A binder at this site on the ribonuclease VapC faces two kinds of chemistry at once. Leucine, valine and phenylalanine side chains on the target's helices offer nonpolar surface, while nearby arginines and exposed backbone groups need polar partners if they are to give up their water. The binder here is a nanobody, which reaches the site mainly through its loops CDR1, CDR2 and CDR3.

Target sequence: MALTVLDAGVLIAVLNGRDVHHIAARRALSSEVGAGQELVLPASVYAEILVEPHQRGATAVRQVDAFVAALPARVEAIDTMTAQTAARIRARHRTLRLPDAFVIATAHVLDADHVLTTDRRWPRALGVAVRVVVVG

Starting nanobody: QVQLVESGGGLVQPGGSLRLSCAASRSISGFLSIGWYRQAPGKERESVASHYILSSPDYADSVKGRFTISRDNAKNTVYLQMNSLKPEDTAVYYCTTELLLELPPSWGQGTQVTVSS

Structure prediction before any mutation:
């Protein structure tokens, strides 16, 4: 399967024209789709991108949902197996925050090709390929 | 292919107001951005207003506080409310939209705004 798992920072950057990663994130996401990858949003990432929209109101929430619906993308539930996998990853990599561990765990469970992130500080040896969006 | 049709332009005195409308041929709910550009005679096209989903609208410095971009997704329509108009605002105004999975931005045919005594 040709799957790319997204962290929230990528989508937040695409959706915010003022984000420092905006241009680079758009290019990276378009490149994944152009290469035939299906995009996967772990349910935790979906929640993260909807926090600010919910603070603004229902129209903003619908706009984000419509944007996601226009992508070759799906939201992937986090079940018990994924949660257990995330816990093992977090325990093994103490500097990795739990939300990031859910992203990586989703990539493991789905046997995804790689994870796309804006975060340069993720540890090495995560057992999945990680592509970092670089400014500039 | 999205077709965009602007309307609401016209002749107005300095200090007046106009509301421009841009009707889209299909749903605008999934668009990454909406925007308005203008082109005065003999000048290059310039951005007037733009709005990405997760940010507040951006405006050219020359129109901040006077112009407001908005949208009505149910009507597939983008708006530009223009208040306190000045002769310098005279131009053809174009609606534009942007999709992530990139085609070139779509453009309308434009609507003329003329601000003069």
């Amino acid at each position: 399967m040709a799957l790319t798992v997204l962290d929230a920072g990528v989508l937040i950057a695409v959706l915010n024209g003022r984000d420092v990663h905006h241009i680079a994130a758009r290019r990276a996401l378009s490149s994944e789709v152009g290469a035939g990858q299906e995009l996967v949003l772990p349910a935790s990432v979906y929640a993260e991108i909807l926090v600010e929209p919910h603070q603004r109101g229902a129209t903003a929430v619908r706009q984000v949902d419509a944007f996601v619906a226009a992508l070759p993308a799906r939201v992937e539930a986090i079940d018990t197996m994924t949660a257990q996998t995330a816990a093992r990853i977090r325990a093994r990599h103490r500097t990795l925050r739990l939300p990031d561990a859910f992203v990586i765990a989703t990539a493991h469970v789905l046997d995804a090709d790689h994870v796309l992130t804006t975060d340069r500080r993720w540890p090495r040896a995560l057992g999945v390929a990680v592509r970092v969006v670089v400014v500039g | 292919q999205v077709q965009l049709v602007e309307s609401g332009g016209g002749l107005v005195q300095p200090g007046g107001s106009l509301r421009l409308s841009c009707a889209a041929s299909r749903s605008i709910s999934g668009f990454l951005s909406i925007g308005w550009y203008r082109q005065a005679p003999g000048k290059e096209r310039e951005s007037v207003a733009s709005h990405y989903i997760l940010s507040s609208p951006d405006y050219a410095d020359s129109v901040k506080g006077r112009f407001t971009i908005s949208r009505d997704n149910a009507k597939n329509t983008v708006y530009l409310q223009m208040n306190s108009l000045k002769p310098e605002d005279t131009a053809v105004y174009y609606c534009t939209t942007e999709l992530l999975l990139e085609l070139p931005p779509s453009w309308g045919q434009g609507t003329q705004v003329t601000v003069s005594s």

Residues are numbered sequentially along each chain, not by an antibody scheme. All structures and outcomes below are computed predictions, and none has been measured in the laboratory. Every substitution is in the nanobody, and each variant is compared with the baseline, the best design up to that point.

## Variant 1: G30R

What happens when a glycine in CDR1 becomes arginine?

Result: Predicted affinity is lower, so the starting design remains the baseline. G30 only grazes target A66, F67 and A70, and the arginine cannot be placed reliably. A long, charged side chain is probably a poor match for this nonpolar patch.

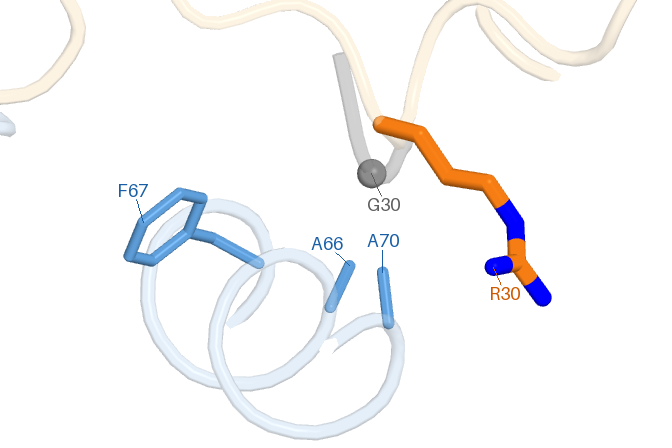
G30R, with the old residue in gray, the new one in orange and target A66, F67 and A70 in blue. Here and below, any dashes link polar atoms that lie close in one sampled model; the description keeps to bonds found in a majority of the models.

## Variant 2: S55Y

How does tyrosine fare in place of this CDR2 serine?

Result: The variant is expected to be a weaker binder and is dropped. S55 makes light contact with target L15 through R18 and with R56. The tyrosine's position is uncertain, but its ring may be too bulky for the space.

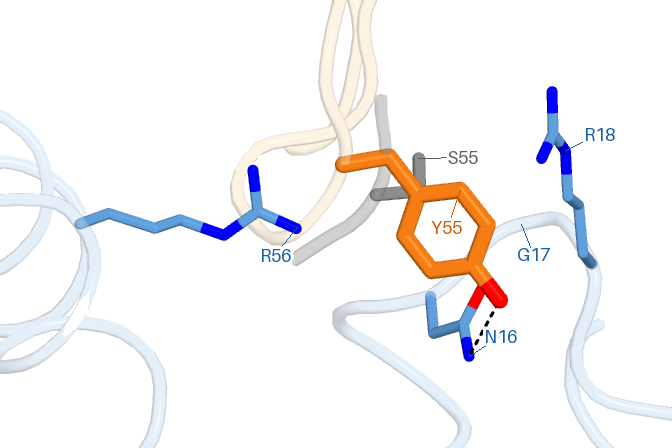
S55Y near target N16, G17, R18 and R56.

## Variant 3: Y52S

What follows from exchanging a CDR2 tyrosine for serine?

Result: The substitution is computed to be favorable and enters the baseline. Y52 lies against target G17 and H22, whereas S52 touches target N16 and hydrogen-bonds to the backbone of G17. Binder L32 loses contact with target L15, but binder L54 gains contact with target I12, and new hydrogen bonds join binder E98 to target H22 and the binder's S55 backbone to target R56. Removing the ring may let neighboring residues settle closer.

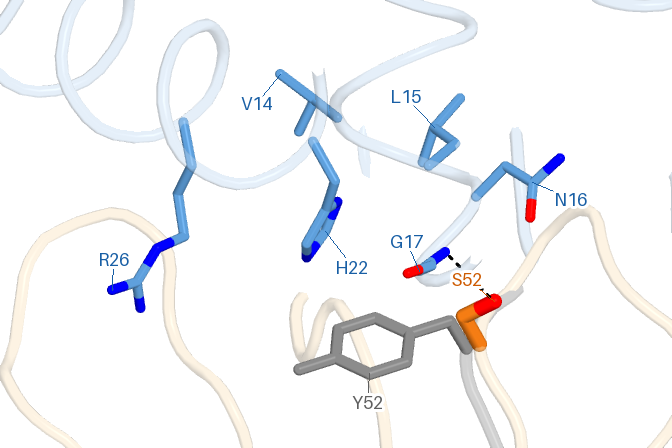
Y52S beside target V14 through G17, H22 and R26.

## Variant 4: L54I

What is the effect of replacing a CDR2 leucine with its isomer?

Result: Predicted affinity is much lower, and leucine stays. L54 nestles against target I12, L15, N16 and P53, and forms a backbone-to-backbone hydrogen bond with L15. No dependable arrangement emerges for isoleucine. It is similarly hydrophobic but branches nearer the backbone, which suggests that shape matters here.

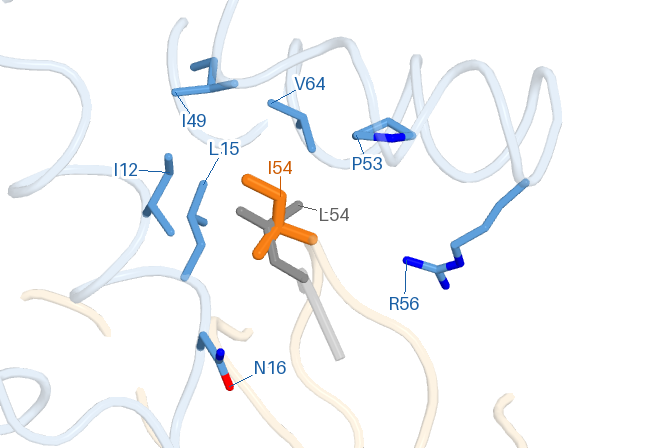
L54I among target I12, L15, N16 and P53.

## Variant 5: L54M

How does unbranched methionine compare at the same position?

Result: This variant is expected to bind more weakly and is not kept. M54 preserves the backbone bond to target L15 and contacts with L15, N16 and P53, but misses I12. The hydrogen bond from binder S55 to target R56 also disappears. A flexible chain seems to fill the pocket less well than leucine's forked tip.

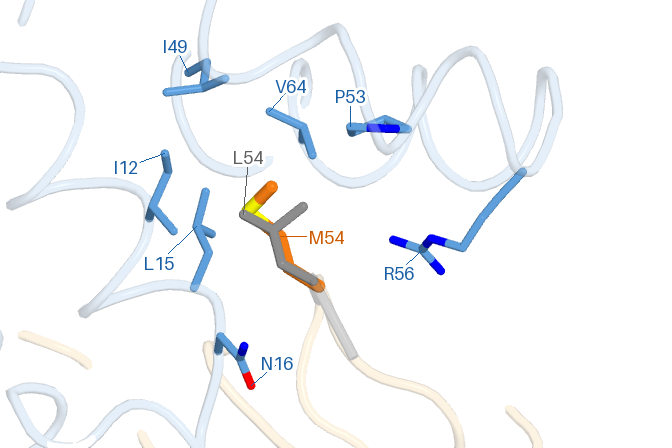
M54, from the L54M substitution, with target I12, L15, N16 and P53.

## Variant 6: P57Y+E98W

What do aromatic residues in CDR2 and CDR3 do together?

Result: The pair is computed to be strongly unfavorable, and neither is retained. P57 only brushes target R18, while E98 hydrogen-bonds to target H22 and forms a salt bridge with target R26. Neither new residue has a reliable placement. Losing the negative charge is a plausible cost, although the two effects cannot be separated.

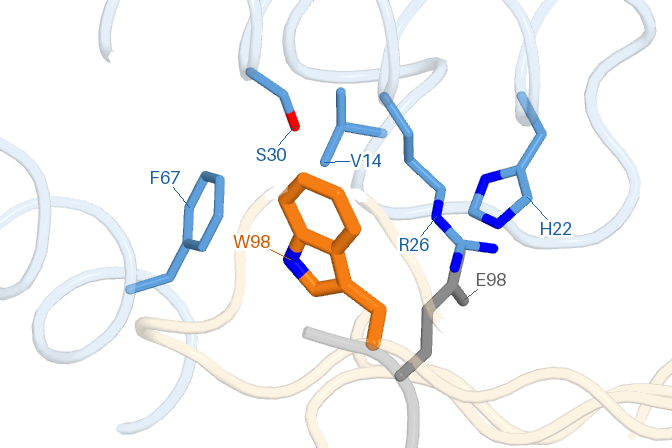
E98W near target V14, H22, R26 and F67.

## Variant 7: I53V

What does removing one carbon from this CDR2 side chain do?

Result: Predicted affinity falls, so I53 remains. Isoleucine sits against target L15, Q63, V64 and F67, and its backbone hydrogen-bonds to that of L15. Valine's contacts are uncertain, but the shorter side chain may leave this largely nonpolar hollow underfilled.

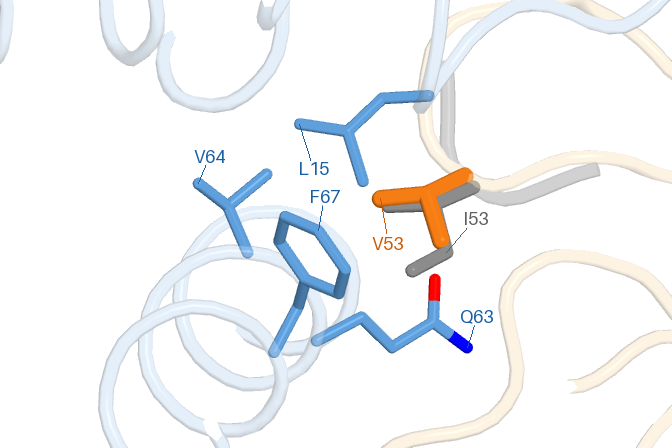
I53V with target L15, Q63, V64 and F67.

## Variant 8: S55Y

How does this CDR2 substitution fare with serine at position 52?

Result: It is expected to give a much weaker binder and is again discarded. In this baseline, S55 rests against target R18 and hydrogen-bonds through its backbone to target R56. Tyrosine still has no trustworthy placement, consistent with a shortage of room.

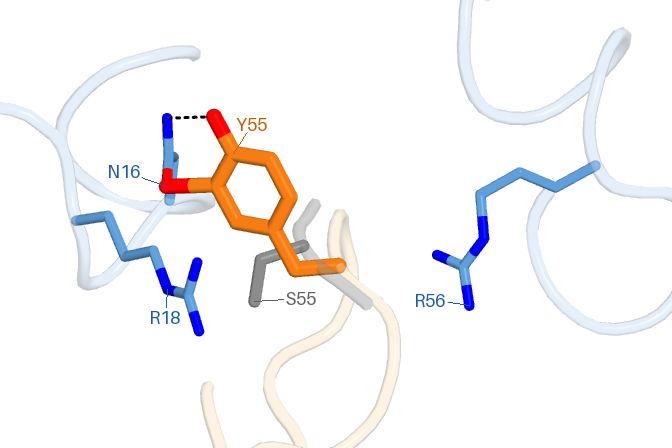
S55Y beside target N16, R18 and R56.

## Variant 9: L100Q

What happens when a CDR3 leucine becomes glutamine?

Result: The change is computed to be highly unfavorable, and the baseline stands. L100 lies along target R26, L29 and S30, with a backbone hydrogen bond to S30. Where glutamine would sit is unclear. Its amide is probably costly to bury against a leucine and the hydrocarbon stem of an arginine.

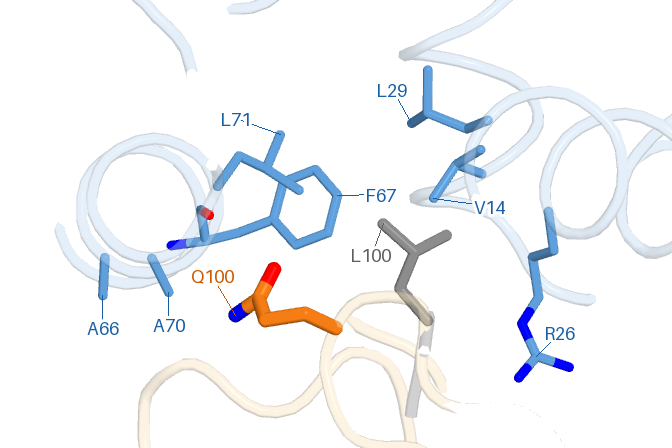
L100Q near target R26, L29, F67 and L71.

## Variant 10: S52T+L100G

What comes of adding a methyl group in CDR2 while removing a side chain in CDR3?

Result: Predicted affinity is lower, and both are set aside. Threonine could crowd serine's spot by target N16 and G17, and glycine has no side chain to cover target R26 and L29. Neither is placed with confidence, and either could be responsible.

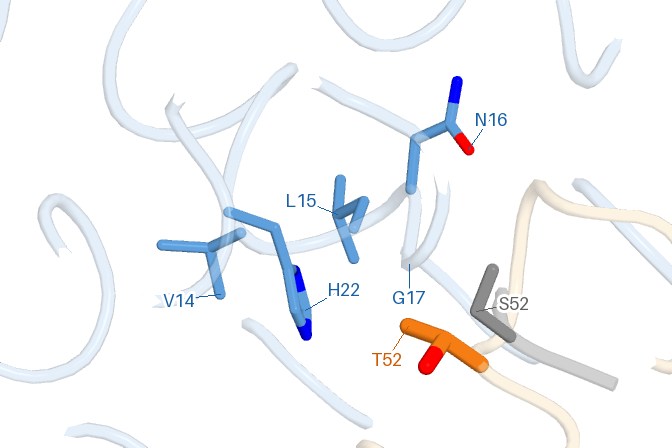
S52T beside target L15, N16, G17 and H22.

## Variant 11: L54Y

How does an aromatic ring compare with this CDR2 leucine?

Result: The variant is expected to be a far weaker binder and is not adopted. Tyrosine finds no clear position in place of leucine's contacts with target I12, L15, N16 and P53. The pocket may be too confined for a rigid ring.

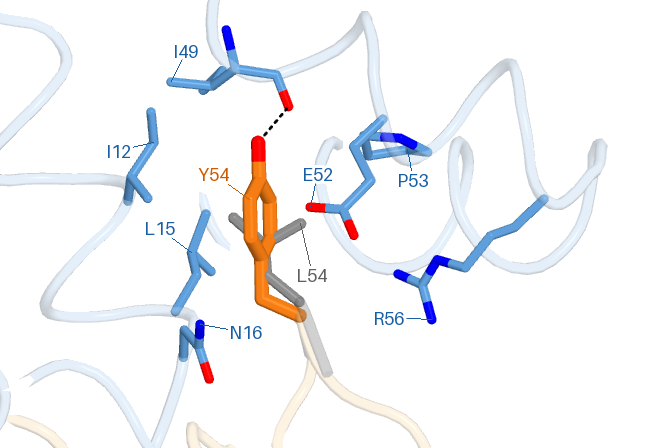
L54Y among target I12, L15, N16, E52 and P53.

## Variant 12: S29A+L103E

What is the effect of alanine in CDR1 combined with glutamate in CDR3?

Result: Predicted affinity is higher, and both substitutions join Y52S in the baseline. Binder S29 skims target Q63, A66 and F67, and A29 skims only the latter two. Position 103 has no persistent target contact before or after. Framework residue R71 gains contact with target Q63, while binder S55 loses its hydrogen bond to target R56. These shifts do not clearly explain the gain, and neither substitution can be credited alone.

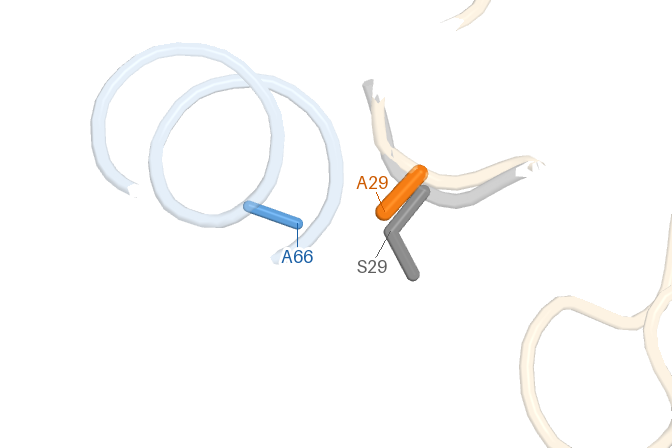
S29A next to target A66.

## Variant 13: E98S

What follows when the CDR3 glutamate becomes serine?

Result: The substitution is computed to be very unfavorable, so E98 stays. Glutamate touches target H22 and R26, hydrogen-bonding to the first and pairing with the charge of the second. Serine's placement is unresolved, but it is neutral and much shorter. Like the E98W-containing variant, this points to a need for the carboxylate.

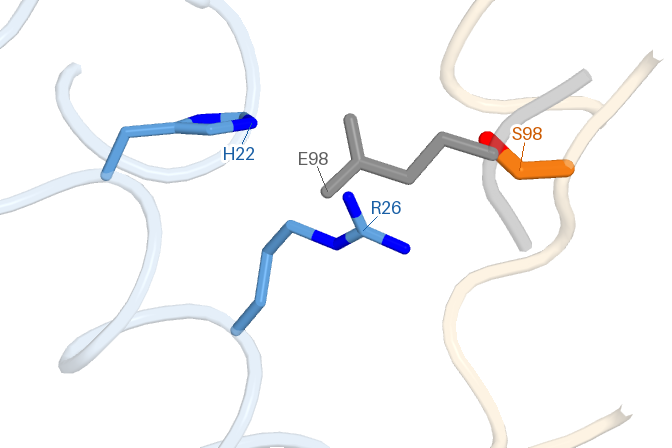
E98S facing target H22 and R26.

## Variant 14: A29L+S55D

How does a larger CDR1 side chain fare alongside an acid in CDR2?

Result: The combination is expected to be a weaker binder and is left behind. Binder L29 reaches target R62, Q63 and A66. Where S55 simply touches target R18, D55 adds a salt bridge, a hydrogen bond to its backbone and contact with target N16. Binder L101 also reaches target L71.

However, binder S52, I53 and R71 lose contact with target N16, V64 and Q63, respectively. The new interactions may come at the expense of the existing fit, though which substitution is responsible is unknown.

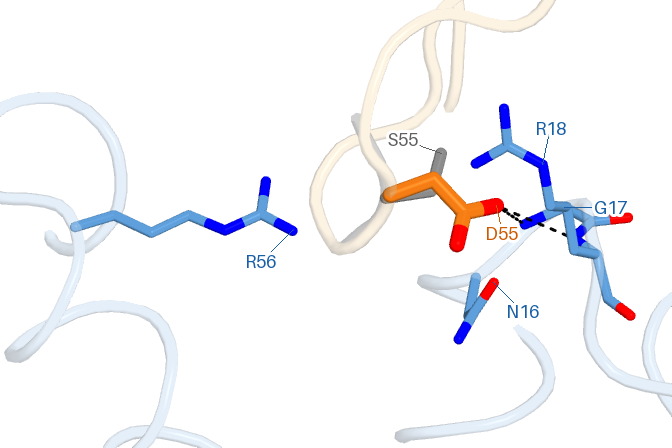
S55D with target N16, G17, R18 and R56.

## Variant 15: S55G

What happens when this CDR2 position has no side chain?

Result: The variant is expected to be a stronger binder and becomes the baseline. Serine's contact with target R18 gives way to a hydrogen bond between the glycine backbone and target E52, while binder L54 no longer touches target N16. Glycine's small size and flexibility may allow this arrangement, which agrees with the lower predicted affinity of the tyrosine and aspartate variants.

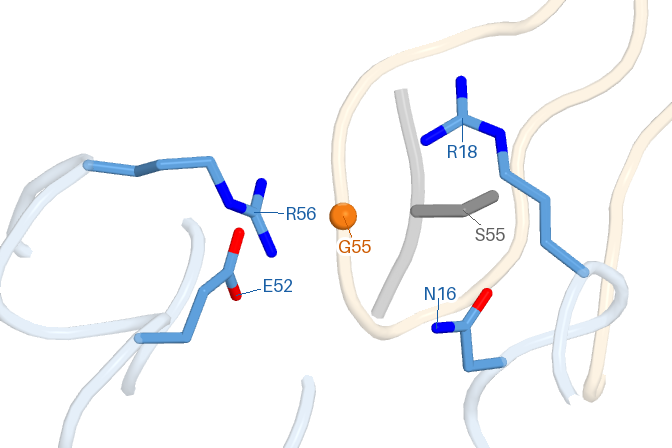
S55G near target N16, R18, E52 and R56.

## Variant 16: L54D

How does aspartate perform in place of the CDR2 leucine?

Result: Predicted affinity drops sharply, and L54 is retained. Leucine contacts target I12, L15 and P53, while aspartate cannot be positioned with confidence. Burying a charge among these nonpolar residues is likely to be costly.

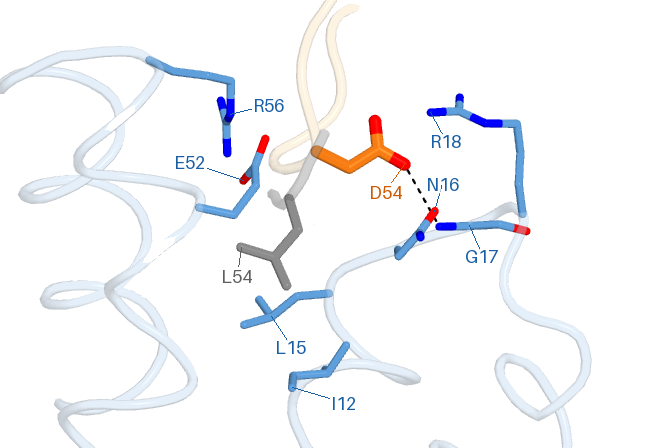
L54D among target I12, L15, R18, E52 and R56.

## Variant 17: L100R

What does arginine do in place of the CDR3 leucine?

Result: It is computed to be strongly unfavorable and is not carried forward. Leucine's contacts with target R26, L29 and S30 dwindle to a glancing touch on R26. Hydrogen bonds from binder S56, N73 and E98 to target R18, Q63 and H22, respectively, are lost. Binder S52 gains a hydrogen bond to the target's L15 backbone, and binder L54 and L101 gain contacts with target N16 and R26, apparently without compensating. As with glutamine, lost nonpolar packing is a likely cause, perhaps compounded by repulsion from target R26.

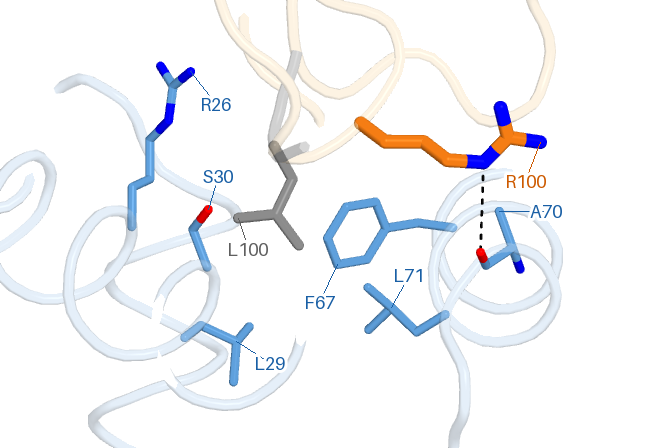
L100R near target R26, L29, S30 and F67.

## The resulting design

The best design carries S29A+Y52S+S55G+L103E. Its predicted affinity is much higher than that of the starting nanobody, and its interface is modelled with moderate confidence.

Final nanobody: QVQLVESGGGLVQPGGSLRLSCAASRSIAGFLSIGWYRQAPGKERESVASHSILGSPDYADSVKGRFTISRDNAKNTVYLQMNSLKPEDTAVYYCTTELLLEEPPSWGQGTQVTVSS

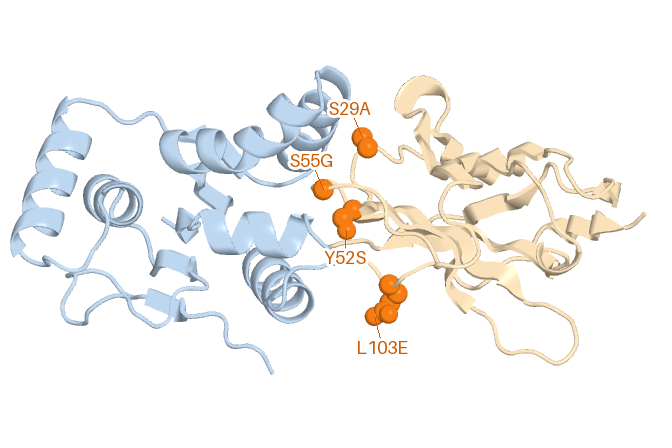
The final complex, with the target in pale blue, the binder in pale orange and side chains that differ from the start as orange spheres.

## What this target wants

The predictions favor closely fitted aliphatic side chains at three binder positions: isoleucine at 53 against target L15, V64 and F67, leucine at 54 against target I12, L15 and P53, and leucine at 100 along target R26, L29 and S30. They also favor glutamate at 98, facing target H22 and R26, and small residues in CDR2, where S52 and G55 hydrogen-bond to target G17 and E52.

Binder L32 and L101 add nonpolar contact, D58 pairs with target R18, and framework R71 and N73 hydrogen-bond to target Q63, although none of these is varied here. A29 and E103 are supported only as a pair.

The predictions argue against aromatic rings at binder positions 52, 54 and 55, arginine at 30, polar or charged replacements for L54 and L100, and loss of the acid at 98. Even conservative substitutions at 53 and 54 lower predicted affinity, so the exact shape of these side chains appears to matter along with their hydrophobicity.